# Side-chain replacements in a minibinder against a single-stranded DNA-binding protein

The target was the single-stranded DNA-binding protein from Thomasclavelia.

Target sequence: MFNTNQLCGTIFDMKYGIKEKSNTPFLDFILKIKRDENDIYDLLDCSLYGKKAERFYKEAKDGDLVIVTGEYRSSRIIVGGTLQERYSHFLINKYKILRA

Starting binder sequence: EPLRRYFVESEGRRYLVTVRGNHLRVFSLETGKLVNKLSFAMSEDDNDELIDVFTRGNRVFLVFQDPKTKALTFFGMELKQ

Backbone model:
Amino acid sequence: MFNTNQLCGTIFDMKYGIKEKSNTPFLDFILKIKRDENDIYDLLDCSLYGKKAERFYKEAKDGDLVIVTGEYRSSRIIVGGTLQERYSHFLINKYKILRA
Amino acid sequence: EPLRRYFVESEGRRYLVTVRGNHLRVFSLETGKLVNKLSFAMSEDDNDELIDVFTRGNRVFLVFQDPKTKALTFFGMELKQ
Repeated sequence: MFNTNQLCGTIFDMKYGIKEKSNTPFLDFILKIKRDENDIYDLLDCSLYGKKAERFYKEAKDGDLVIVTGEYRSSRIIVGGTLQERYSHFLINKYKILRA
Repeated sequence: EPLRRYFVESEGRRYLVTVRGNHLRVFSLETGKLVNKLSFAMSEDDNDELIDVFTRGNRVFLVFQDPKTKALTFFGMELKQ
């Protein structure tokens, strides 16, 4: 079994913060990926944690092209033992920021 | 650091691709002019190595390999002119 995925797209809506509980830096952004040669885009929620998140925030800007390697993760919101919501995101392990 | 050279052909035209560090440049051998360039900023734990450069149609493809897992990454860009 493995959960390793590679995606290439542009950065949108990059947001940096610190997790209160662990005092860990995090970075969230939307990876915008164009489907084929049409005007349809997939918008994928991506996240980075720790020192990589801090460095990425310093080095990257919205609109930059990136190649990311990471894992699909799913999360659930459970209230009173009842599933309320599911969401998934792409947890980035490695990245390449590309410049022409 | 070491300069690497790749001689490639696309649509009947010959090109020289040079790679030094994280900088790639493409030169037309017919005109001698720079036609493409690309640079990377990689995460510290991204140990991928550029192991090959080839062309297909009007695109040049870069092949990166993780030296531990041997996993390959293909990245293509359109050749100018």

All structures, and the effect of every sequence change, were predicted by computer rather than measured.

## Strand 4 and its surroundings

The first design carried F40K, in strand 4 of the binder, where F40 had rested against target L98. The mutant was classified by the prediction as strongly affinity-reducing. No reliable pose emerged for the complex. A charged lysine was probably a poor substitute for an aromatic ring beside a nonpolar leucine.

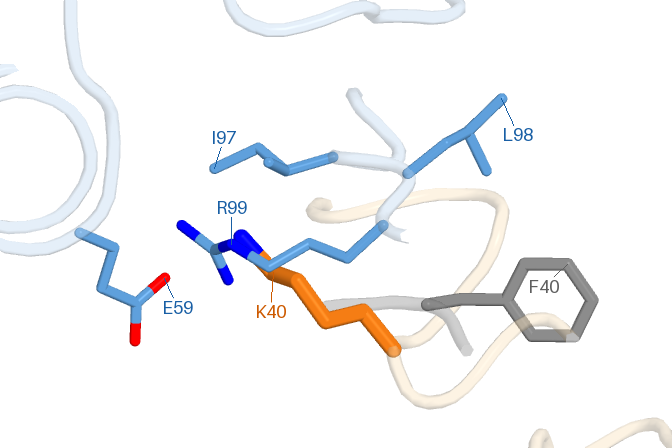
F40K laid onto the earlier pose, with the old side chain gray, the new one orange, and target E59, I97, L98 and R99 blue. Throughout, dashed lines are the polar contacts of just the one model drawn; only those that persist from model to model count as bonds in the text.

R59Y replaced a strand 6 arginine that had no stable contact with the target. With this replacement engineered into the binder, the target was predicted to find it an essentially unchanged partner. The tyrosine made no lasting contact either, which probably explained the indifference, and R59 was retained.

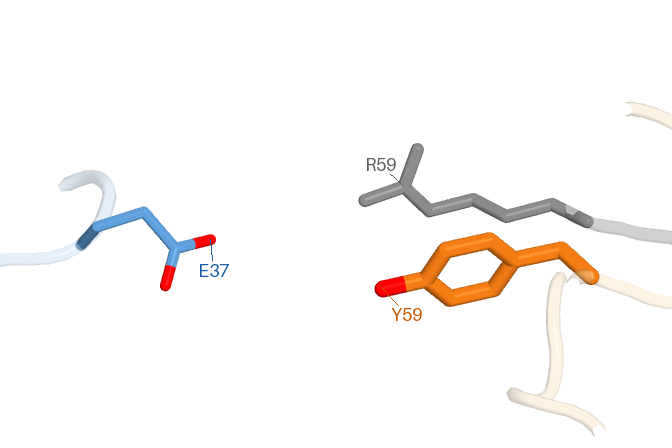
R59Y, shown with target E37.

S39E altered a strand 4 residue whose backbone was hydrogen-bonded to that of target R99. Compared with the parent sequence, meaning the best design so far, it produced about equivalent predicted binding and was not kept. Glutamate preserved the backbone bond but formed no salt bridge with R99, suggesting that the main chain did the work here.

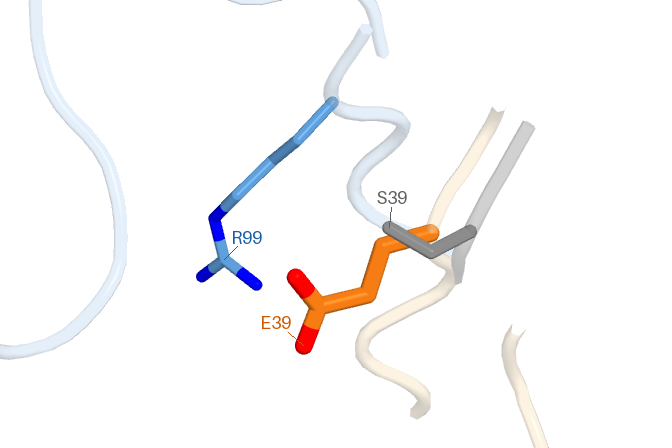
S39E, shown with target R99.

D45W lay in the loop after strand 4, where D45 had formed a salt bridge with target K52. Its predicted classification was strongly affinity-reducing. The binder could no longer be placed with confidence. Loss of the charge pair, the bulk of the indole ring, or both may have been responsible.

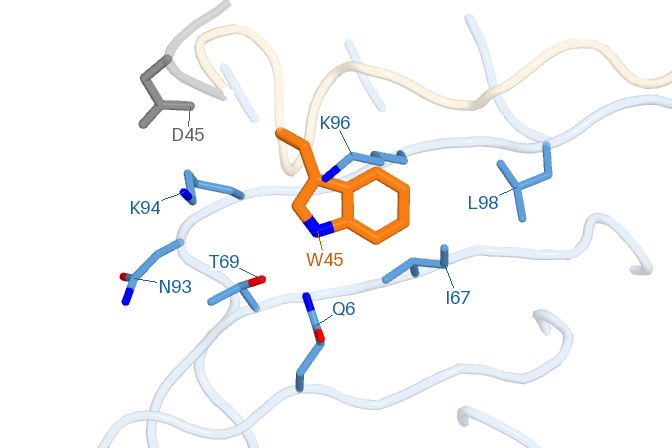
D45W laid onto the earlier pose, with target residues including N93, K94 and K96.

F40W exchanged the ring that lay against target L98 for a larger one. Given this replacement, the target was expected to find the binder a tighter partner. W40 only grazed target I97 and L98, so the contacts did not explain the gain. F40W was carried forward into the parent sequence.

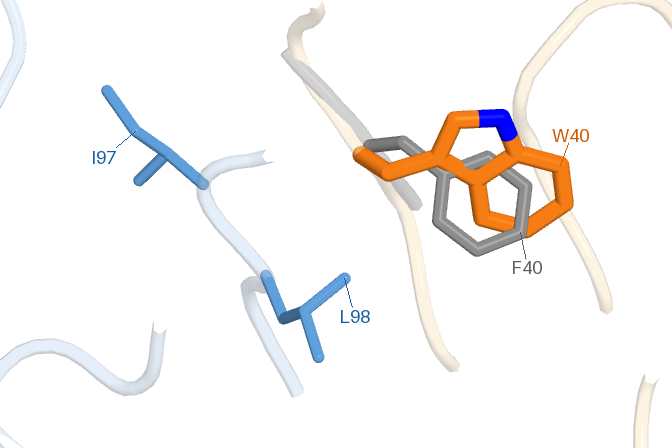
F40W, shown with target I97 and L98.

## The strands facing target K96 and R99

F64M replaced a strand 6 phenylalanine that had packed against target K96. Relative to the parent sequence, it produced looser predicted binding. Methionine still touched K96, but a flexible chain may have supported the hydrocarbon portion of the lysine less well than a flat ring.

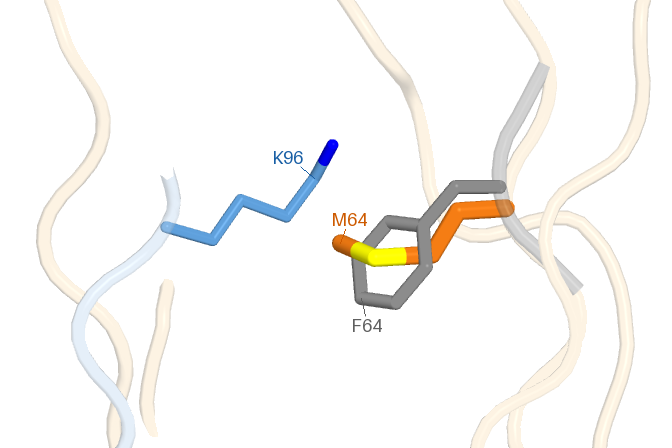
F64M, shown with target K96.

The next design was S39Q/M42Y/S43W. Binder S39 had paired with the backbone of target R99, M42 had lain against target K96, and S43 had touched target Y95 and hydrogen-bonded to its backbone. The prediction classed the mutant as strongly affinity-reducing, and no dependable pose was found. Larger side chains may have crowded the paired backbones, although no single replacement could be blamed.

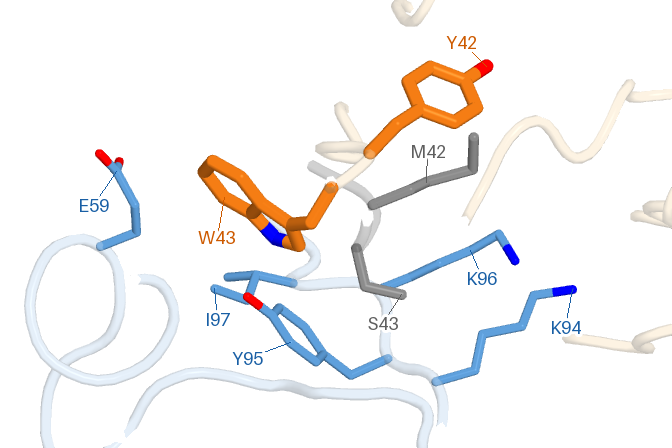
S43W and M42Y, shown with target E59, K94, Y95, K96 and I97.

S39F put an aromatic ring on the binder residue that paired with target R99. Once it was introduced, the target was predicted to have much the same partner as before. F39 kept the backbone bond and also leaned against R99, but the added contact apparently contributed little. The parent sequence kept serine.

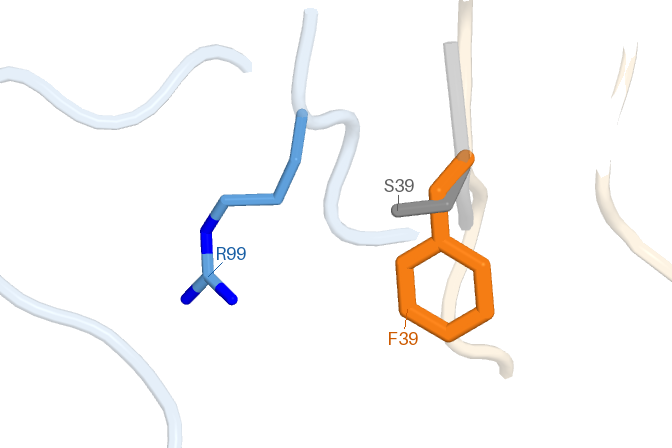
S39F, shown with target R99.

## The acidic loop and the target lysines

D45H replaced the loop aspartate that had paired with target K52. Set against the parent sequence, it gave looser modelled binding. H45 made no persistent contact, and binder E44 lost its salt bridge to target R55, although binder D46 gained one to target K94. Together with D45W, this suggested that position 45 needed its negative charge.

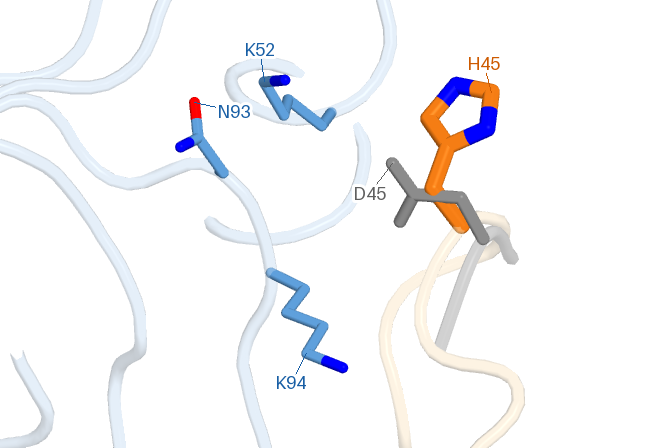
D45H, shown with target K52, N93 and K94.

D46E lengthened a loop residue that had touched target K94 and K96 and formed a salt bridge with the latter. The computed classification was affinity-reducing. E46 kept those contacts and binder D45 now reached K94, but binder D66 lost its salt bridge to that lysine. The extra methylene group may have disturbed a closely fitted network of charges.

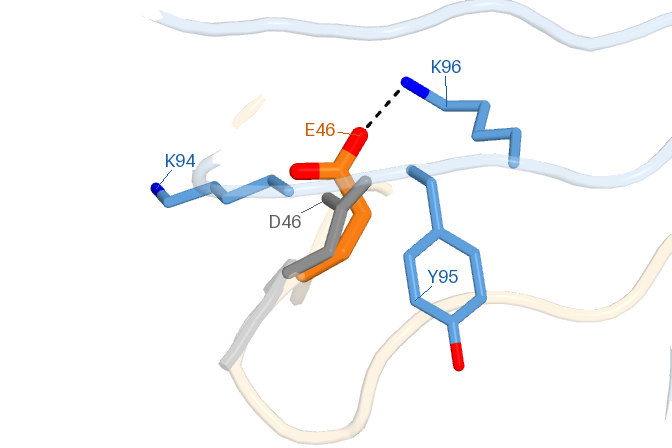
D46E, shown with target K94, Y95 and K96.

F64N placed a small polar amide where the strand 6 ring had met target K96. With this replacement, the target was expected to find the binder a far looser partner. N64 had no steady contact. Binder D48 stopped packing against target K96, and the links from binder T73 to target Q6 and from binder F75 to target C8 disappeared. New contacts from binder S39 and W40 evidently did not compensate. The order of phenylalanine, methionine, then asparagine implied a need for broad nonpolar surface.

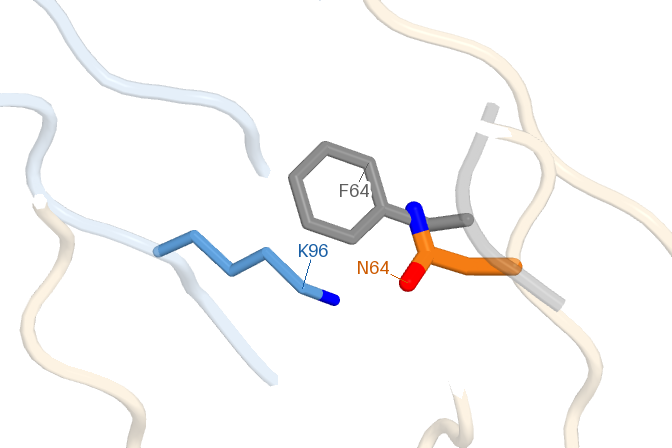
F64N, shown with target K96.

## Position 41 and the flanking contacts

In L38H/A41S/D46T, the original L38 had brushed target L98, R99 and A100, A41 had paired with the backbone of target I97, and D46 had engaged target K94 and K96. Compared with the parent sequence, the design produced far looser predicted binding. It yielded no trustworthy pose. Removing the loop charge and making strand 4 more polar were both plausible causes, but they could not be separated.

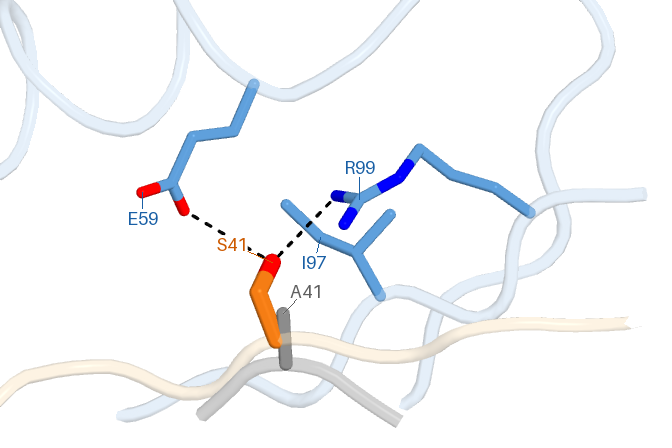
A41S, shown with target E59, I97 and R99.

A41I enlarged the strand 4 residue whose backbone bonded to target I97. The mutant was predicted to be affinity-enhancing. I41 showed the same bond and nothing new, so the contacts gave no explanation. Isoleucine is β-branched and favors extended conformations, and it may have steadied the strand for pairing. A41I joined F40W in the parent sequence.

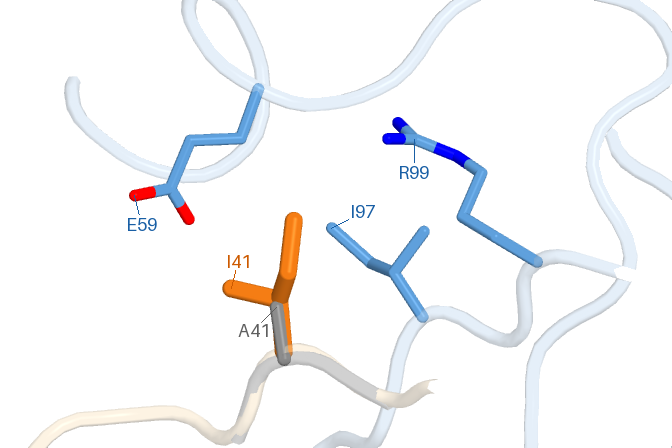
A41I, shown with target E59, I97 and R99.

D46E/D48S/D66S altered a cluster of binder aspartates. D46 and D48 had formed salt bridges with target K96, and D66 with target K94. If built into the binder, these replacements were predicted to give the target a much looser partner. E46 kept its bridge, but S48 offered K96 only a hydrogen bond and S66 lost contact. Reduced charge complementarity was a likely cause, although D46E had also been unfavorable alone.

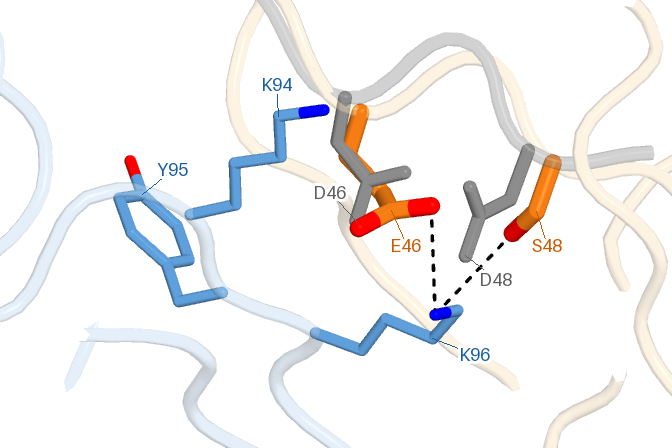
D46E and D48S, shown with target K94, Y95 and K96.

S39A/I41N/F75A changed the residues paired with target R99 and I97, along with a strand 7 ring that had covered target C8, L65, I67 and L98. Beside the parent sequence, it produced much looser computed binding. The backbone bonds survived, but A75 scarcely reached I67. Uncovering the hydrophobic patch probably mattered, as might the low strand preference of asparagine, but neither effect was isolated.

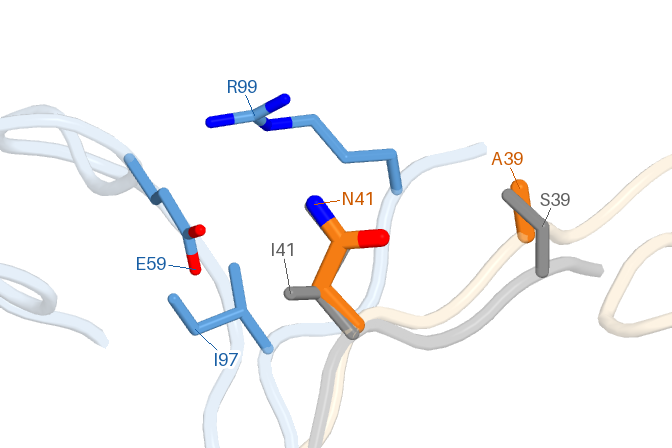
I41N and S39A, shown with target E59, I97 and R99.

In L38W/I41F/E44Q, the original L38 had skimmed the target's last residues, I41 had paired with target I97, and E44 had formed a salt bridge with target R55. The predicted classification was strongly affinity-reducing. W38 lay against target L98, R99 and A100, and F41 against I97, while Q44 only grazed R55. The lost charge pair may have contributed, and the added packing did not rescue the design.

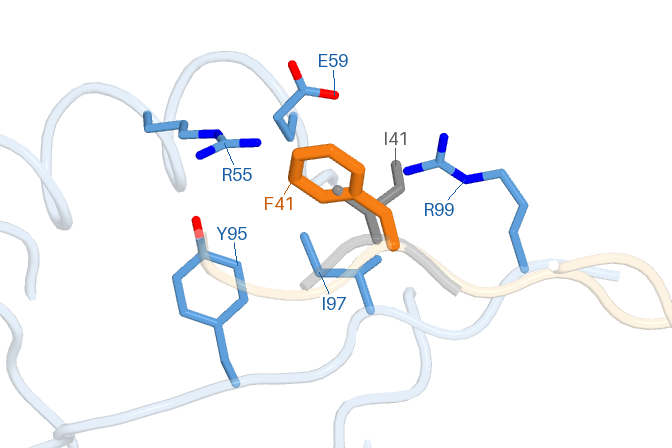
I41F within the combined design, shown with target R55, E59, Y95, I97 and R99.

I41F was then made alone, at the residue bonded to the backbone of target I97. The target was predicted to find this binder a looser partner. F41 kept the bond and added packing against I97, so strand preference perhaps counted for more than contact area. The loss was smaller than in the preceding design, implying that L38W, E44Q or both had carried a further cost.

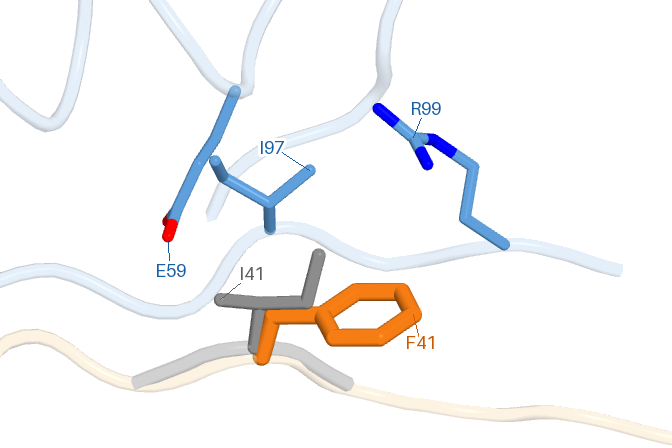
I41F alone, shown with target E59, I97 and R99.

## Position 64 and the surrounding sheet

V17A/S39T/F64W spanned strands 2, 4 and 6. Binder V17 had made no stable target contact, S39 had paired with target R99, and F64 had supported target K96. Compared with the parent sequence, the design produced tighter predicted binding. The new residues kept the same roles, while binder D46 gained a salt bridge to target K94 and binder T73 gained contact with target I67. A broader ring at 64 or a strand-favoring threonine at 39 could have helped, but credit could not be assigned. All three replacements were carried forward.

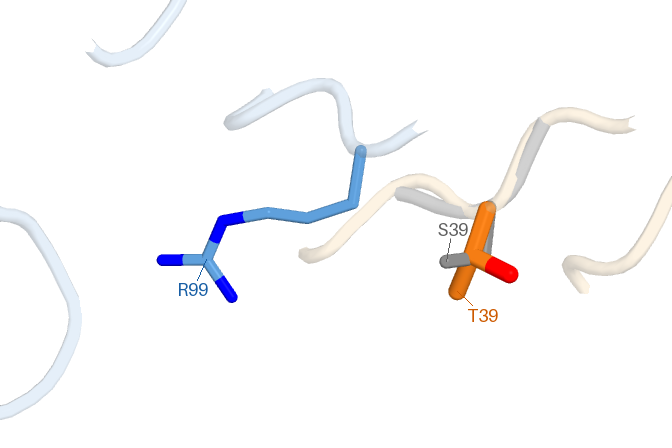
S39T, shown with target R99.

In S43D/W64F/T73S, the original S43 had touched target K52 and hydrogen-bonded to target Y95, W64 had supported target K96, and T73 had met target Q6 and I67. The mutant was classified by the prediction as affinity-reducing. D43 added salt bridges to target K52 and R55, and F64 still touched K96. S73 kept the hydrogen bond to Q6 but lost its packing, and binder D46 lost its bridge to target K94. Smaller side chains at 64 and 73 may have outweighed the new charge pairs, although D43 itself could have been unfavorable.

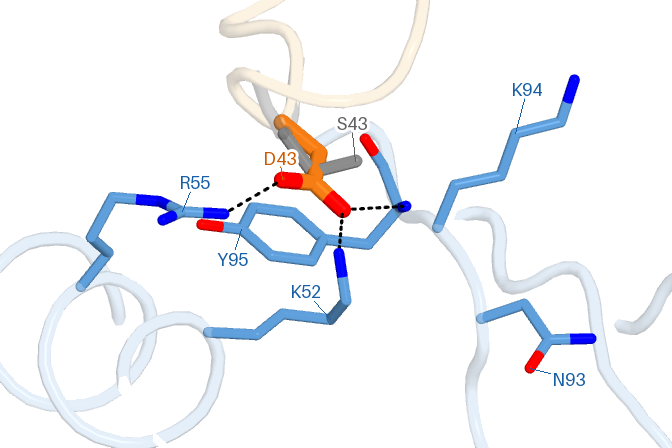
S43D, shown with target K52, R55, N93, K94 and Y95.

## The whole interface

The best design was V17A/S39T/F40W/A41I/F64W, which had a confidently modelled interface and was predicted to bind far better than the starting sequence.

Final binder sequence: EPLRRYFVESEGRRYLATVRGNHLRVFSLETGKLVNKLTWIMSEDDNDELIDVFTRGNRVFLVWQDPKTKALTFFGMELKQ

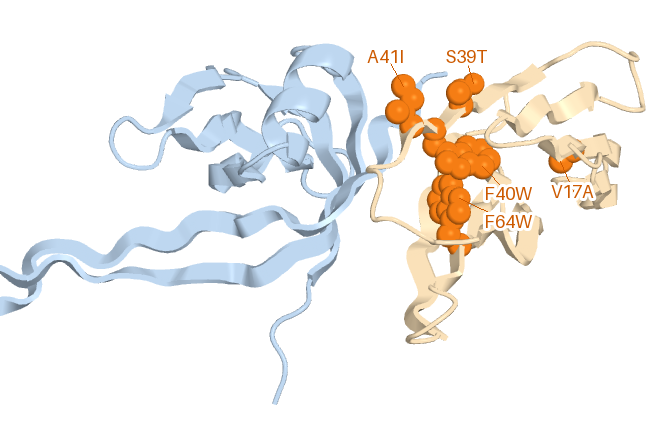
The final complex, with the target pale blue, the binder pale orange, and side chains that differ from the start as orange spheres.

The predictions favored a binder that paired its backbone with the target's last strand, through binder positions 39, 41 and 43 opposite target R99, I97 and Y95. Position 39 tolerated varied side chains. Position 41 did best with β-branched isoleucine, and position 40 with a large aromatic residue rather than lysine. Serine remained at 43, where alternatives were tested only in combination.

Around that strand, the predictions favored acidic residues facing the target's basic ones: binder E44 against target R55, D45 against target K52, and D46, D48 and D66 around target K94 and K96. They also favored an aromatic ring at binder position 64 against K96, and the best design kept F75 on the hydrophobic patch of target C8, L65, I67 and L98, with binder T73 alongside. The changes to avoid were removing those negative charges, lengthening D46, shrinking the aromatic side chains, and adding bulk to strand 4 merely to gain contact.